The target is an HxlR family transcriptional regulator from Bacteria, and the binder is an 82-residue minibinder with three helices.

Target sequence: MAPHGKAPKKAKKTAPKAVRKSAPRPGRPVRGSATGRPVMALIDLIGRRWVLRILWELRSGPLTFRALQEACGGISPSVLNARLADLKETGLLEHEEAEGYRMTQLGRELTEQLAPLTGWAERWARQLEKSGKA

Starting binder sequence: SSRLARLLRALARFLRRFRRDKYVSPDNKEILERLADLLEEHAEDVDEEGGAQEPEAFLFLLFSIKMAREIARAAEEAAASQ

The two are predicted to dock like this:
Amino acid sequence: MAPHGKAPKKAKKTAPKAVRKSAPRPGRPVRGSATGRPVMALIDLIGRRWVLRILWELRSGPLTFRALQEACGGISPSVLNARLADLKETGLLEHEEAEGYRMTQLGRELTEQLAPLTGWAERWARQLEKSGKA
Amino acid sequence: SSRLARLLRALARFLRRFRRDKYVSPDNKEILERLADLLEEHAEDVDEEGGAQEPEAFLFLLFSIKMAREIARAAEEAAASQ
């Protein structure tokens, strides 16, 4: 998965930031993996708070930054900006000036695989509750 | 704790048991362990923050189920090729 690029256009250079200049890439270590495998980078990204929620809110089309912030409810602008940058860098979102943020085909493929599981997950949850395992 | 938090933790326990299956590859064992850790983190978020975190945590539950089912299919294929 790809990491984060440089700061926005007119901002002062912020040399003291701990943020790396290049995006995370396959073959680089990520949290929870010593090998840096691409699937582990994806799992770490997907497991970060707000990431799946952002993708899910984009299911029906593009949203501006403000519309995403409202849809996600409670996300700060700085966190949302960081998540959107990560998602763009990894190829799951793109940004268009007039319409805002949109899922790429890759992002849509990921979220489309989740929707059918909602009914299955509810049936599974009821089964666990009947067996006393939940 | 909430129903969702209990489900997240139940799946984490299942994935840790599944991780021990002899037909699950070492690479897939690492995936199952990481998913289980993250499921527990989301369960804690739900317990601490309640409904604000339930949509995110539910989506991660779905993702983990998807990944687990794919790993299970691969393990079944490995077993069948023995």
């Amino acid at each position: 998965m790809a990491p984060h690029g440089k700061a926005p256009k007119k901002a002062k250079k912020t040399a003291p930031k701990a943020v790396r200049k290049s995006a995370p890439r396959p073959g680089r270590p990520v949290r929870g993996s010593a090998t840096g495998r691409p699937v582990m980078a994806l799992i770490d990204l997907i497991g970060r708070r707000w990431v799946l929620r952002i993708l899910w809110e984009l299911r029906s089309g593009p949203l501006t930054f403000r519309a995403l912030q409202e849809a996600c409810g409670g996300i700060s602008p700085s966190v949302l900006n960081a998540r959107l940058a990560d998602l763009k860098e990894t190829g799951l979102l793109e940004h268009e000036e007039a319409e805002g943020y949109r899922m790429t085909q890759l992002g849509r493929e990921l979220t489309e695989q989740l929707a059918p599981l909602t009914g299955w997950a509810e049936r599974w949850a009821r089964q666990l509750e009947k067996s006393g395992k939940a | 704790s909430s129903r969702l938090a209990r489900l997240l933790r139940a799946l984490a326990r299942f994935l840790r048991r599944f991780r021990r299956d002899k037909y699950v590859s070492p690479d897939n064992k690492e995936i199952l362990e990481r998913l289980a850790d993250l499921l527990e983190e989301h369960a804690e978020d739900v317990d601490e923050e309640g409904g604000a975190q339930e949509p995110e945590a539910f989506l991660f539950l779905l993702f983990s189920i998807k990944m687990a089912r794919e790993i299970a299919r691969a393990a079944e294929e490995a077993a069948a090729s023995q």

Every structure and every outcome below is a model's prediction, and none has been measured in an experiment.

## Variant 1: positions 31 and 48

Two substitutions are made in helix 2 of the binder: I to V at position 31 and E to R at position 48. Together they are predicted to be neutral, so the template stays as it was. In the template, I31 packs against the target's V39 and I43. V31 keeps both contacts and adds M40. E48 has no steady partner, while R48 sits near the target's R49, a like charge. The likely reason for the small effect at position 31 is that one greasy, branched side chain replaces another of similar size.

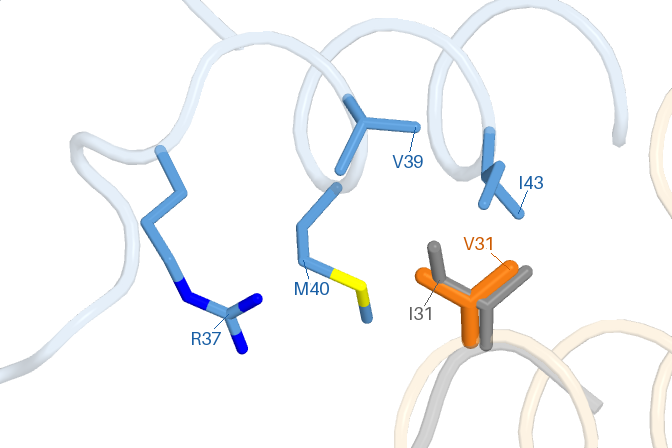
Close-up of I to V at position 31, with the old side chain in gray, the new one in orange and the target's R37, V39, M40 and I43 in blue. Here and below, any dashes link polar atoms that lie close in one sampled model; the text counts only contacts that most of the models share.

## Variant 2: positions 7, 10, 53 and 61

This variant combines L to P at position 7 and A to E at position 10, both in helix 1, with Q to D at position 53 and L to F at position 61, both in helix 3. The set is predicted to be deleterious, and the template is kept. L7 loses its packing on the target's A125, and nearby R3 loses a salt bridge with E122. E10 and F61 find no steady partner. D53 does gain a salt bridge with the target's R49, but this does not rescue the design. Proline is a poor fit within a helix, so P7 may be part of the problem, though four changes made together cannot be separated.

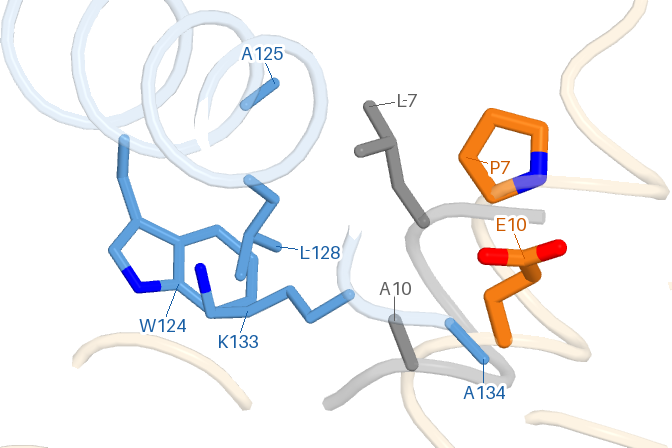
Close-up of L to P at position 7 and A to E at position 10, with the target's W124, A125, L128, K133 and A134.

## Variant 3: positions 13, 27, 61 and 70

Here R becomes E at position 13 in helix 1, D becomes R at position 27 in helix 2, and helix 3 takes L to F at position 61 and E to D at position 70. The prediction is again deleterious, and none of the four is carried forward. D27 holds the target's R37 through a salt bridge, packing and a hydrogen bond from its own backbone. R27 loses all of these and packs on V39 instead. R13 had bonded to the backbone of the target's K133, and E13 does not. F61 now packs on W124, while D70 touches nothing steadily. Putting a positive charge where an acid had faced R37 plausibly contributes to the loss.

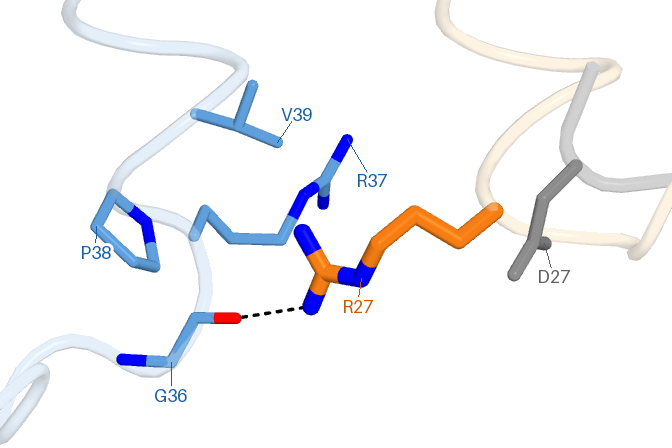
Close-up of D to R at position 27, with the target's G36, R37, P38 and V39.

## Variant 4: positions 52 and 56

Two substitutions fall in helix 3: A to P at position 52 and E to Q at position 56. The pair is predicted to be strongly beneficial, and both become part of the template. E56 packs on the target's R49 and W50, and its side chain bonds to the backbone of W50 and R53. Q56 bonds to the backbone of I46, R48, W50, V51, L52 and R53, and also packs on R49, W50 and L52. P52 makes only light contact with W50, R53 and G73. The uncharged amide of glutamine may suit this stretch of exposed backbone better than a carboxylate does, but the two changes are not tested apart here.

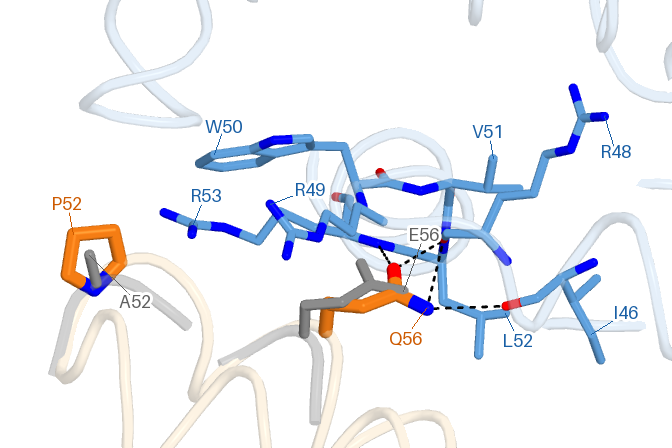
Close-up of E to Q at position 56 and A to P at position 52, with the target's I46, R48, R49, W50, V51, L52 and R53.

## Variant 5: positions 7, 49, 55 and 62

Starting from the new template, this variant changes L to Q at position 7 in helix 1, E to D at position 49 in helix 2, and P to T at position 55 and L to N at position 62 in helix 3. It is predicted to be beneficial, and all four substitutions join the template. Q7 gives up packing on the target's W124, A125 and L128, and R3 loses its contacts with E122 and E129. D49 keeps the salt bridge with R49, and T55 still packs on R53. L62 had packed on L114, L117 and T118, whereas the side chain of N62 bonds to the backbone of L114. That polar contact may help, but no single change can be given the credit.

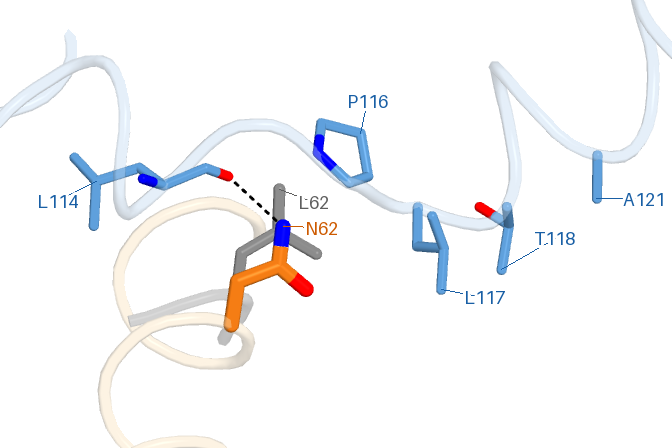
Close-up of L to N at position 62, with the target's L114, P116, L117, T118 and A121.

## Variant 6: positions 30, 38, 45 and 53

In helix 2, E becomes K at position 30, L becomes F at position 38 and D becomes N at position 45. In helix 3, Q becomes S at position 53. The combination is predicted to be deleterious, and the template does not change. K30 loses the salt bridge that E30 makes with the target's R37. F38 keeps the packing on I43 and G47 and adds D44. N45 still packs on R49 but has no charge to pair with it, while S53 gains a hydrogen bond to that same arginine. Losing the acid at position 45 is one plausible cost among several changes.

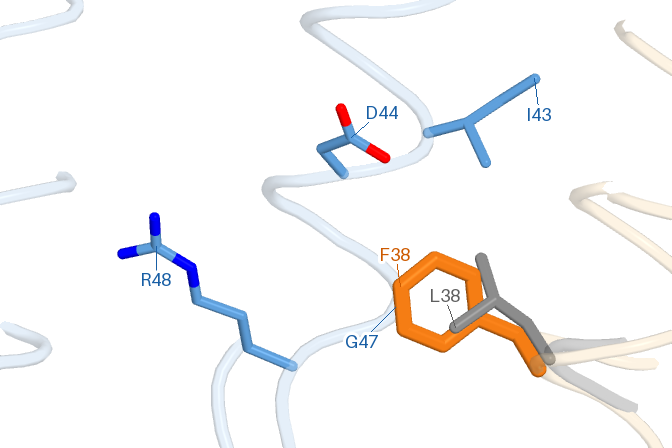
Close-up of L to F at position 38, with the target's I43, D44, G47 and R48.

## Variant 7: positions 34, 38, 60 and 66

The substitutions are R to L at position 34 and L to F at position 38 in helix 2, with F to I at position 60 and K to R at position 66 in helix 3. This set, too, is predicted to be deleterious and is set aside. R34 packs on the target's M40 and forms a salt bridge with D44. L34 trades that bridge for packing on R31, M40 and I43. F38 reaches R31 and D44 as well as I43 and G47, I60 loses G47, and R66 gains bonds to the backbone of Q113 and A115. More contacts do not bring a better prediction, perhaps because D44 has lost its positively charged partner.

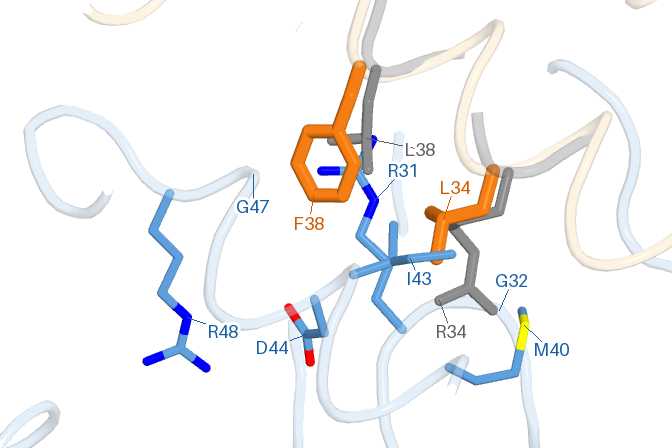
Close-up of R to L at position 34 and L to F at position 38, with the target's R31, G32, M40, I43, D44, G47 and R48.

## Variant 8: positions 31 and 62

I becomes F at position 31 in helix 2, and N becomes A at position 62 in helix 3. The pair is predicted to be deleterious, so the template stands. F31 keeps the target's V39 and I43 and adds M40, but L38 no longer packs on G47, and F63 loses L42. A62 packs on L117 and gives up the bond to the backbone of L114. Alanine has no polar group in its side chain to replace that bond, which may explain part of the drop. The larger ring at position 31 could also matter.

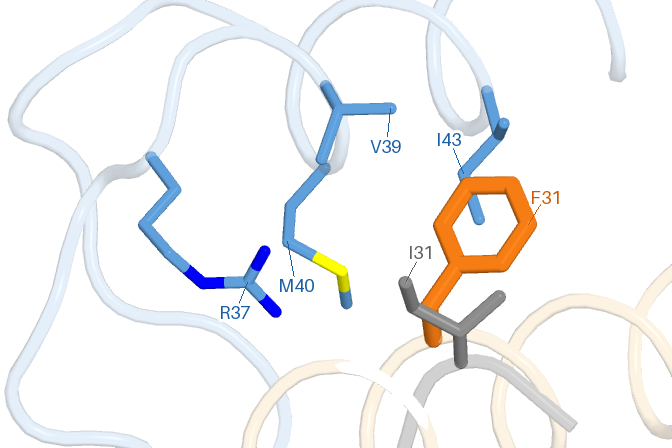
Close-up of I to F at position 31, with the target's R37, V39, M40 and I43.

## Variant 9: positions 30 and 49

Both substitutions are in helix 2: E to Q at position 30 and D to E at position 49. They are predicted to be neutral, and neither is adopted. Q30 loses the salt bridge with the target's R37 and the packing on M40, but its side chain bonds to the backbone of G32. E49 pairs with R49 just as D49 does, although D45 no longer packs on that arginine. The result suggests that a negative charge at position 30 is not essential, and that either acid can serve at position 49.

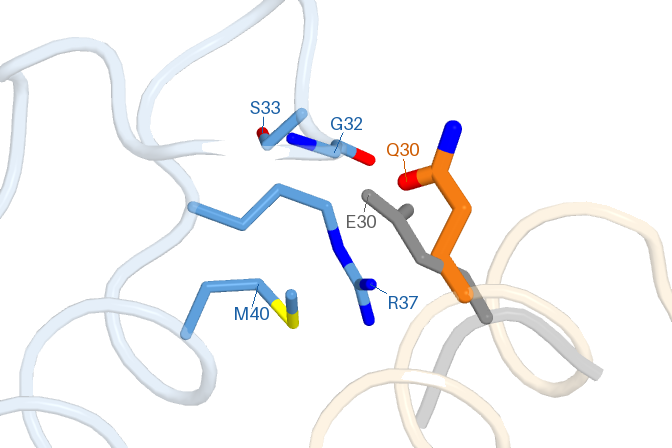
Close-up of E to Q at position 30, with the target's G32, S33, R37 and M40.

## Variant 10: positions 30 and 48

Helix 2 now takes E to R at position 30 and E to R at position 48. The prediction is neutral, and the template is unchanged. R30 loses the salt bridge with the target's R37 and only grazes M40, and D27 loses its backbone hydrogen bond to R37. R48 again lies close to R49, a like charge. In partial exchange, I31 packs on M40, and M67 packs on V39. The lost contacts would suggest some cost, yet none is predicted, which is further reason to think that the acid at position 30 carries little weight.

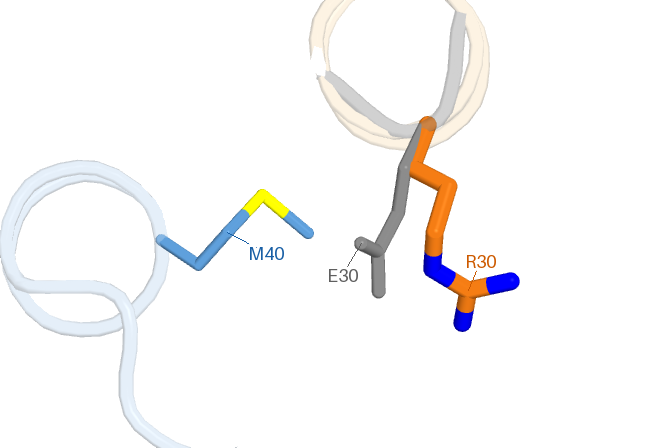
Close-up of E to R at position 30, with the old binder laid onto the new pose and the target's M40 drawn.

## Variant 11: positions 48 and 56

This variant pairs E to D at position 48 in helix 2 with Q to E at position 56 in helix 3. It is predicted to be strongly deleterious, and the template is kept. Position 48 has no steady contact in either form. E56 still packs on the target's R49, W50 and L52, but of the six backbone partners that Q56 reaches, only W50 remains. D45 also loses its packing and salt bridge with R49. The likely reason is that a carboxylate cannot replace the amide here. The test does not isolate position 56, but the contacts point to it.

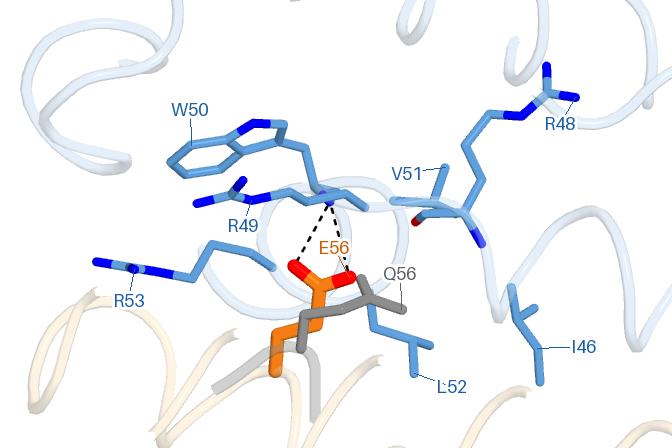
Close-up of Q to E at position 56, with the target's I46, R48, R49, W50, V51, L52 and R53.

## Variant 12: positions 52 and 62

Both substitutions are in helix 3: P to E at position 52 and N to L at position 62. Together they are predicted to be deleterious, and neither is carried forward. E52 packs on the target's W50, where P52 had made only slight contact. L62 packs on L117 and T118 but loses the bond to the backbone of L114, and R3 regains a salt bridge with E129. Several contacts are gained, yet the design fares worse. A greasy side chain cannot make the bond that N62 makes, which may be part of the reason.

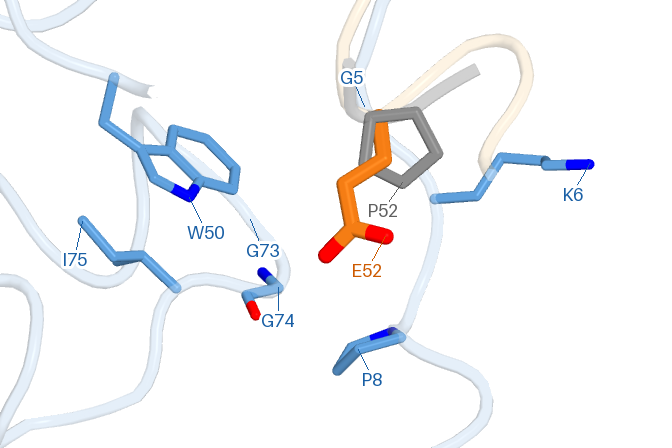
Close-up of P to E at position 52, with the target's G5, K6, P8, W50, G73, G74 and I75.

## Variant 13: positions 59 and 60

Two neighbors in helix 3 change: L to E at position 59 and F to T at position 60. The pair is predicted to be strongly deleterious, and the template remains. L59 packs on the target's L52, W56 and L114, while F60 packs on I46, G47 and L52. With the substitutions, the model no longer settles on a trustworthy binding arrangement, so there are no new contacts to interpret. A charged side chain and a small polar one are probably poor replacements in such a greasy patch.

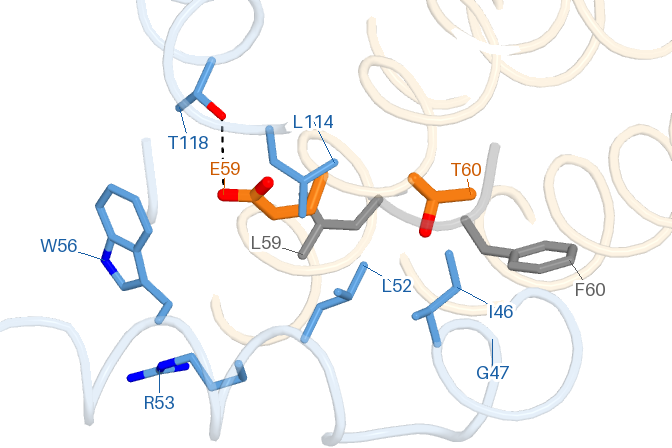
Close-up of L to E at position 59 and F to T at position 60, with the target's I46, G47, L52, R53, W56, L114 and T118.

## Variant 14: positions 27 and 30

In helix 2, D becomes E at position 27 and E becomes M at position 30. The change is predicted to be neutral, and the template is not updated. E27 still packs on the target's R37 but loses the salt bridge and the backbone hydrogen bond. M30 loses its own bridge to R37 and brushes M40, while M67 gains packing on V39. It seems that the exact pairing with R37 can loosen without much predicted cost, at least while position 27 stays acidic.

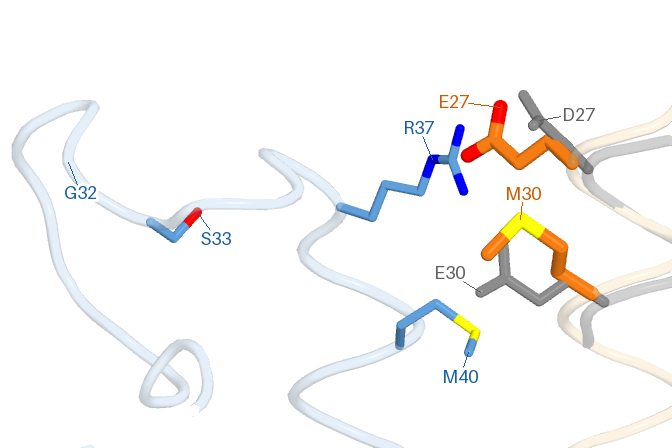
Close-up of E to M at position 30 and D to E at position 27, with the target's G32, S33, R37 and M40.

## Variant 15: positions 34, 35, 38 and 42

Four substitutions run along helix 2: R to W at position 34, L to E at position 35, L to E at position 38 and H to F at position 42. They are predicted to be strongly deleterious, and none is kept. In the template, R34 packs on the target's M40 and pairs with D44, L35 packs on I43, L38 packs on I43 and G47, and H42 packs on G47. The variant yields no reliable placement on the target. Two new acids where leucines had met I43 are a likely cause, though the other two changes may add to it.

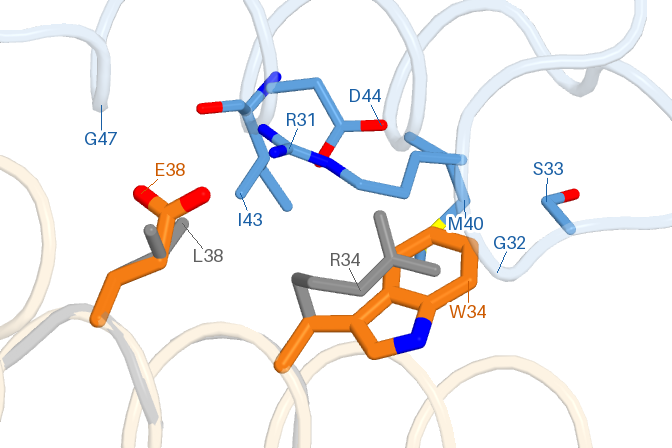
Close-up of R to W at position 34 and L to E at position 38, with the variant laid onto the earlier design's pose and the target's R31, G32, S33, M40, I43, D44 and G47.

## Variant 16: positions 30, 34, 38 and 60

Helix 2 takes E to Q at position 30, R to F at position 34 and L to V at position 38, and helix 3 takes F to Q at position 60. The set is predicted to be strongly deleterious, and the template holds. Q30 keeps a hydrogen bond to the target's R37. F34 packs on R31, M40, I43 and D44 but cannot form the salt bridge with D44. V38 and Q60 are left with only faint contact, and I31 loses I43. Smaller or more polar side chains at positions 38 and 60 probably fill the greasy surface less well.

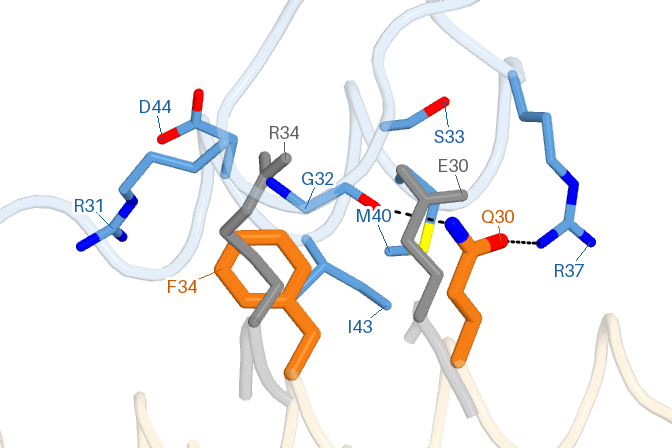
Close-up of R to F at position 34 and E to Q at position 30, with the target's R31, G32, S33, R37, M40, I43 and D44.

## Variant 17: positions 62 and 63

Two adjacent residues in helix 3 change: N to S at position 62 and F to R at position 63. This variant is predicted to be strongly deleterious, and its substitutions are dropped. In the template, F63 packs on the target's L42, I43, I46 and L114, and N62 bonds to the backbone of L114. After the change, the model finds no dependable pose. A positive charge in place of an aromatic ring among these greasy residues is the more obvious suspect, but S62 is not tested separately.

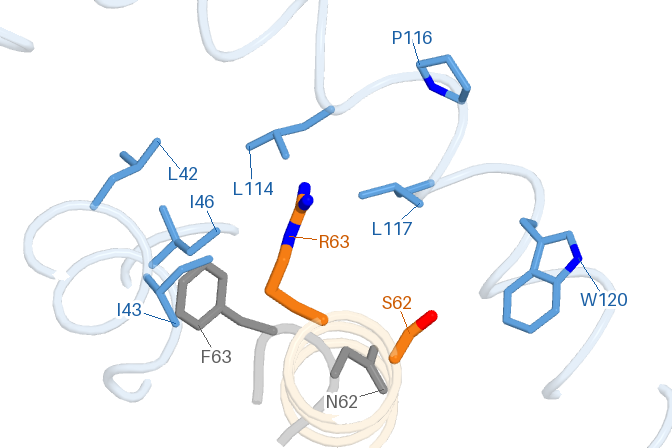
Close-up of F to R at position 63 and N to S at position 62, with the target's L42, I43, I46, L114, P116, L117 and W120.

## The final design

The best design is the template set by variant 5. It carries P52 and Q56 from variant 4, and Q7, D49, T55 and N62 from variant 5. It is predicted to be far better than the starting binder.

Final binder sequence: SSRLARQLRALARFLRRFRRDKYVSPDNKEILERLADLLEEHAEDVDEDGGPQETQAFLFLNFSIKMAREIARAAEEAAASQ

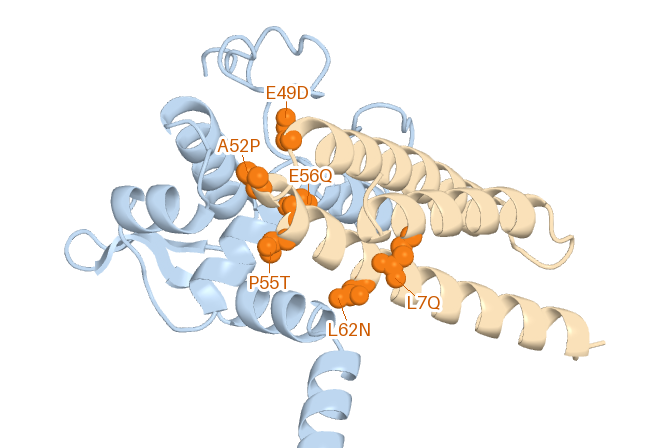
The whole final complex, with the target in pale blue, the binder in pale orange and the side chains that differ from the start shown as orange spheres.

## What this target wants from a binder

The predictions favor a greasy core built from helices 2 and 3. L38, L59, F60 and F63 of the binder cover the target's L42, I43, I46, G47, L52, W56 and L114. These positions appear to need large, nonpolar side chains, and charged ones are best avoided. Even F at position 38 and I at position 60 appear only in sets that fare worse, though always alongside other changes. At position 31, V is tolerated, while F remains doubtful.

Next to this core, position 56 has the clearest polar preference. Glutamine, which reaches the target backbone from I46 to R53, is favored over glutamate in both directions of the exchange, each time with one other substitution present. Asparagine at position 62 is also favored, since sets replacing it with A, L or S all fare worse, but none of them tests it alone.

Charge matters around the rim, though unevenly. An arginine at position 34, facing the target's D44, looks worth keeping, because L, W and F there all belong to losing sets. An acid at position 49 suits the target's R49, and D or E will do. D45 probably helps with the same arginine. Position 27 is best left acidic, while position 30 accepts Q, R or M with little predicted change.

Helix 1 seems to matter less, since the design improves even as L7 and R3 lose their contacts. The broader lesson is that a higher number of contacts does not guarantee a better prediction. What the predictions favor is the right kind of side chain in each place: greasy in the core, an amide along the exposed backbone, and opposite charges at the rim.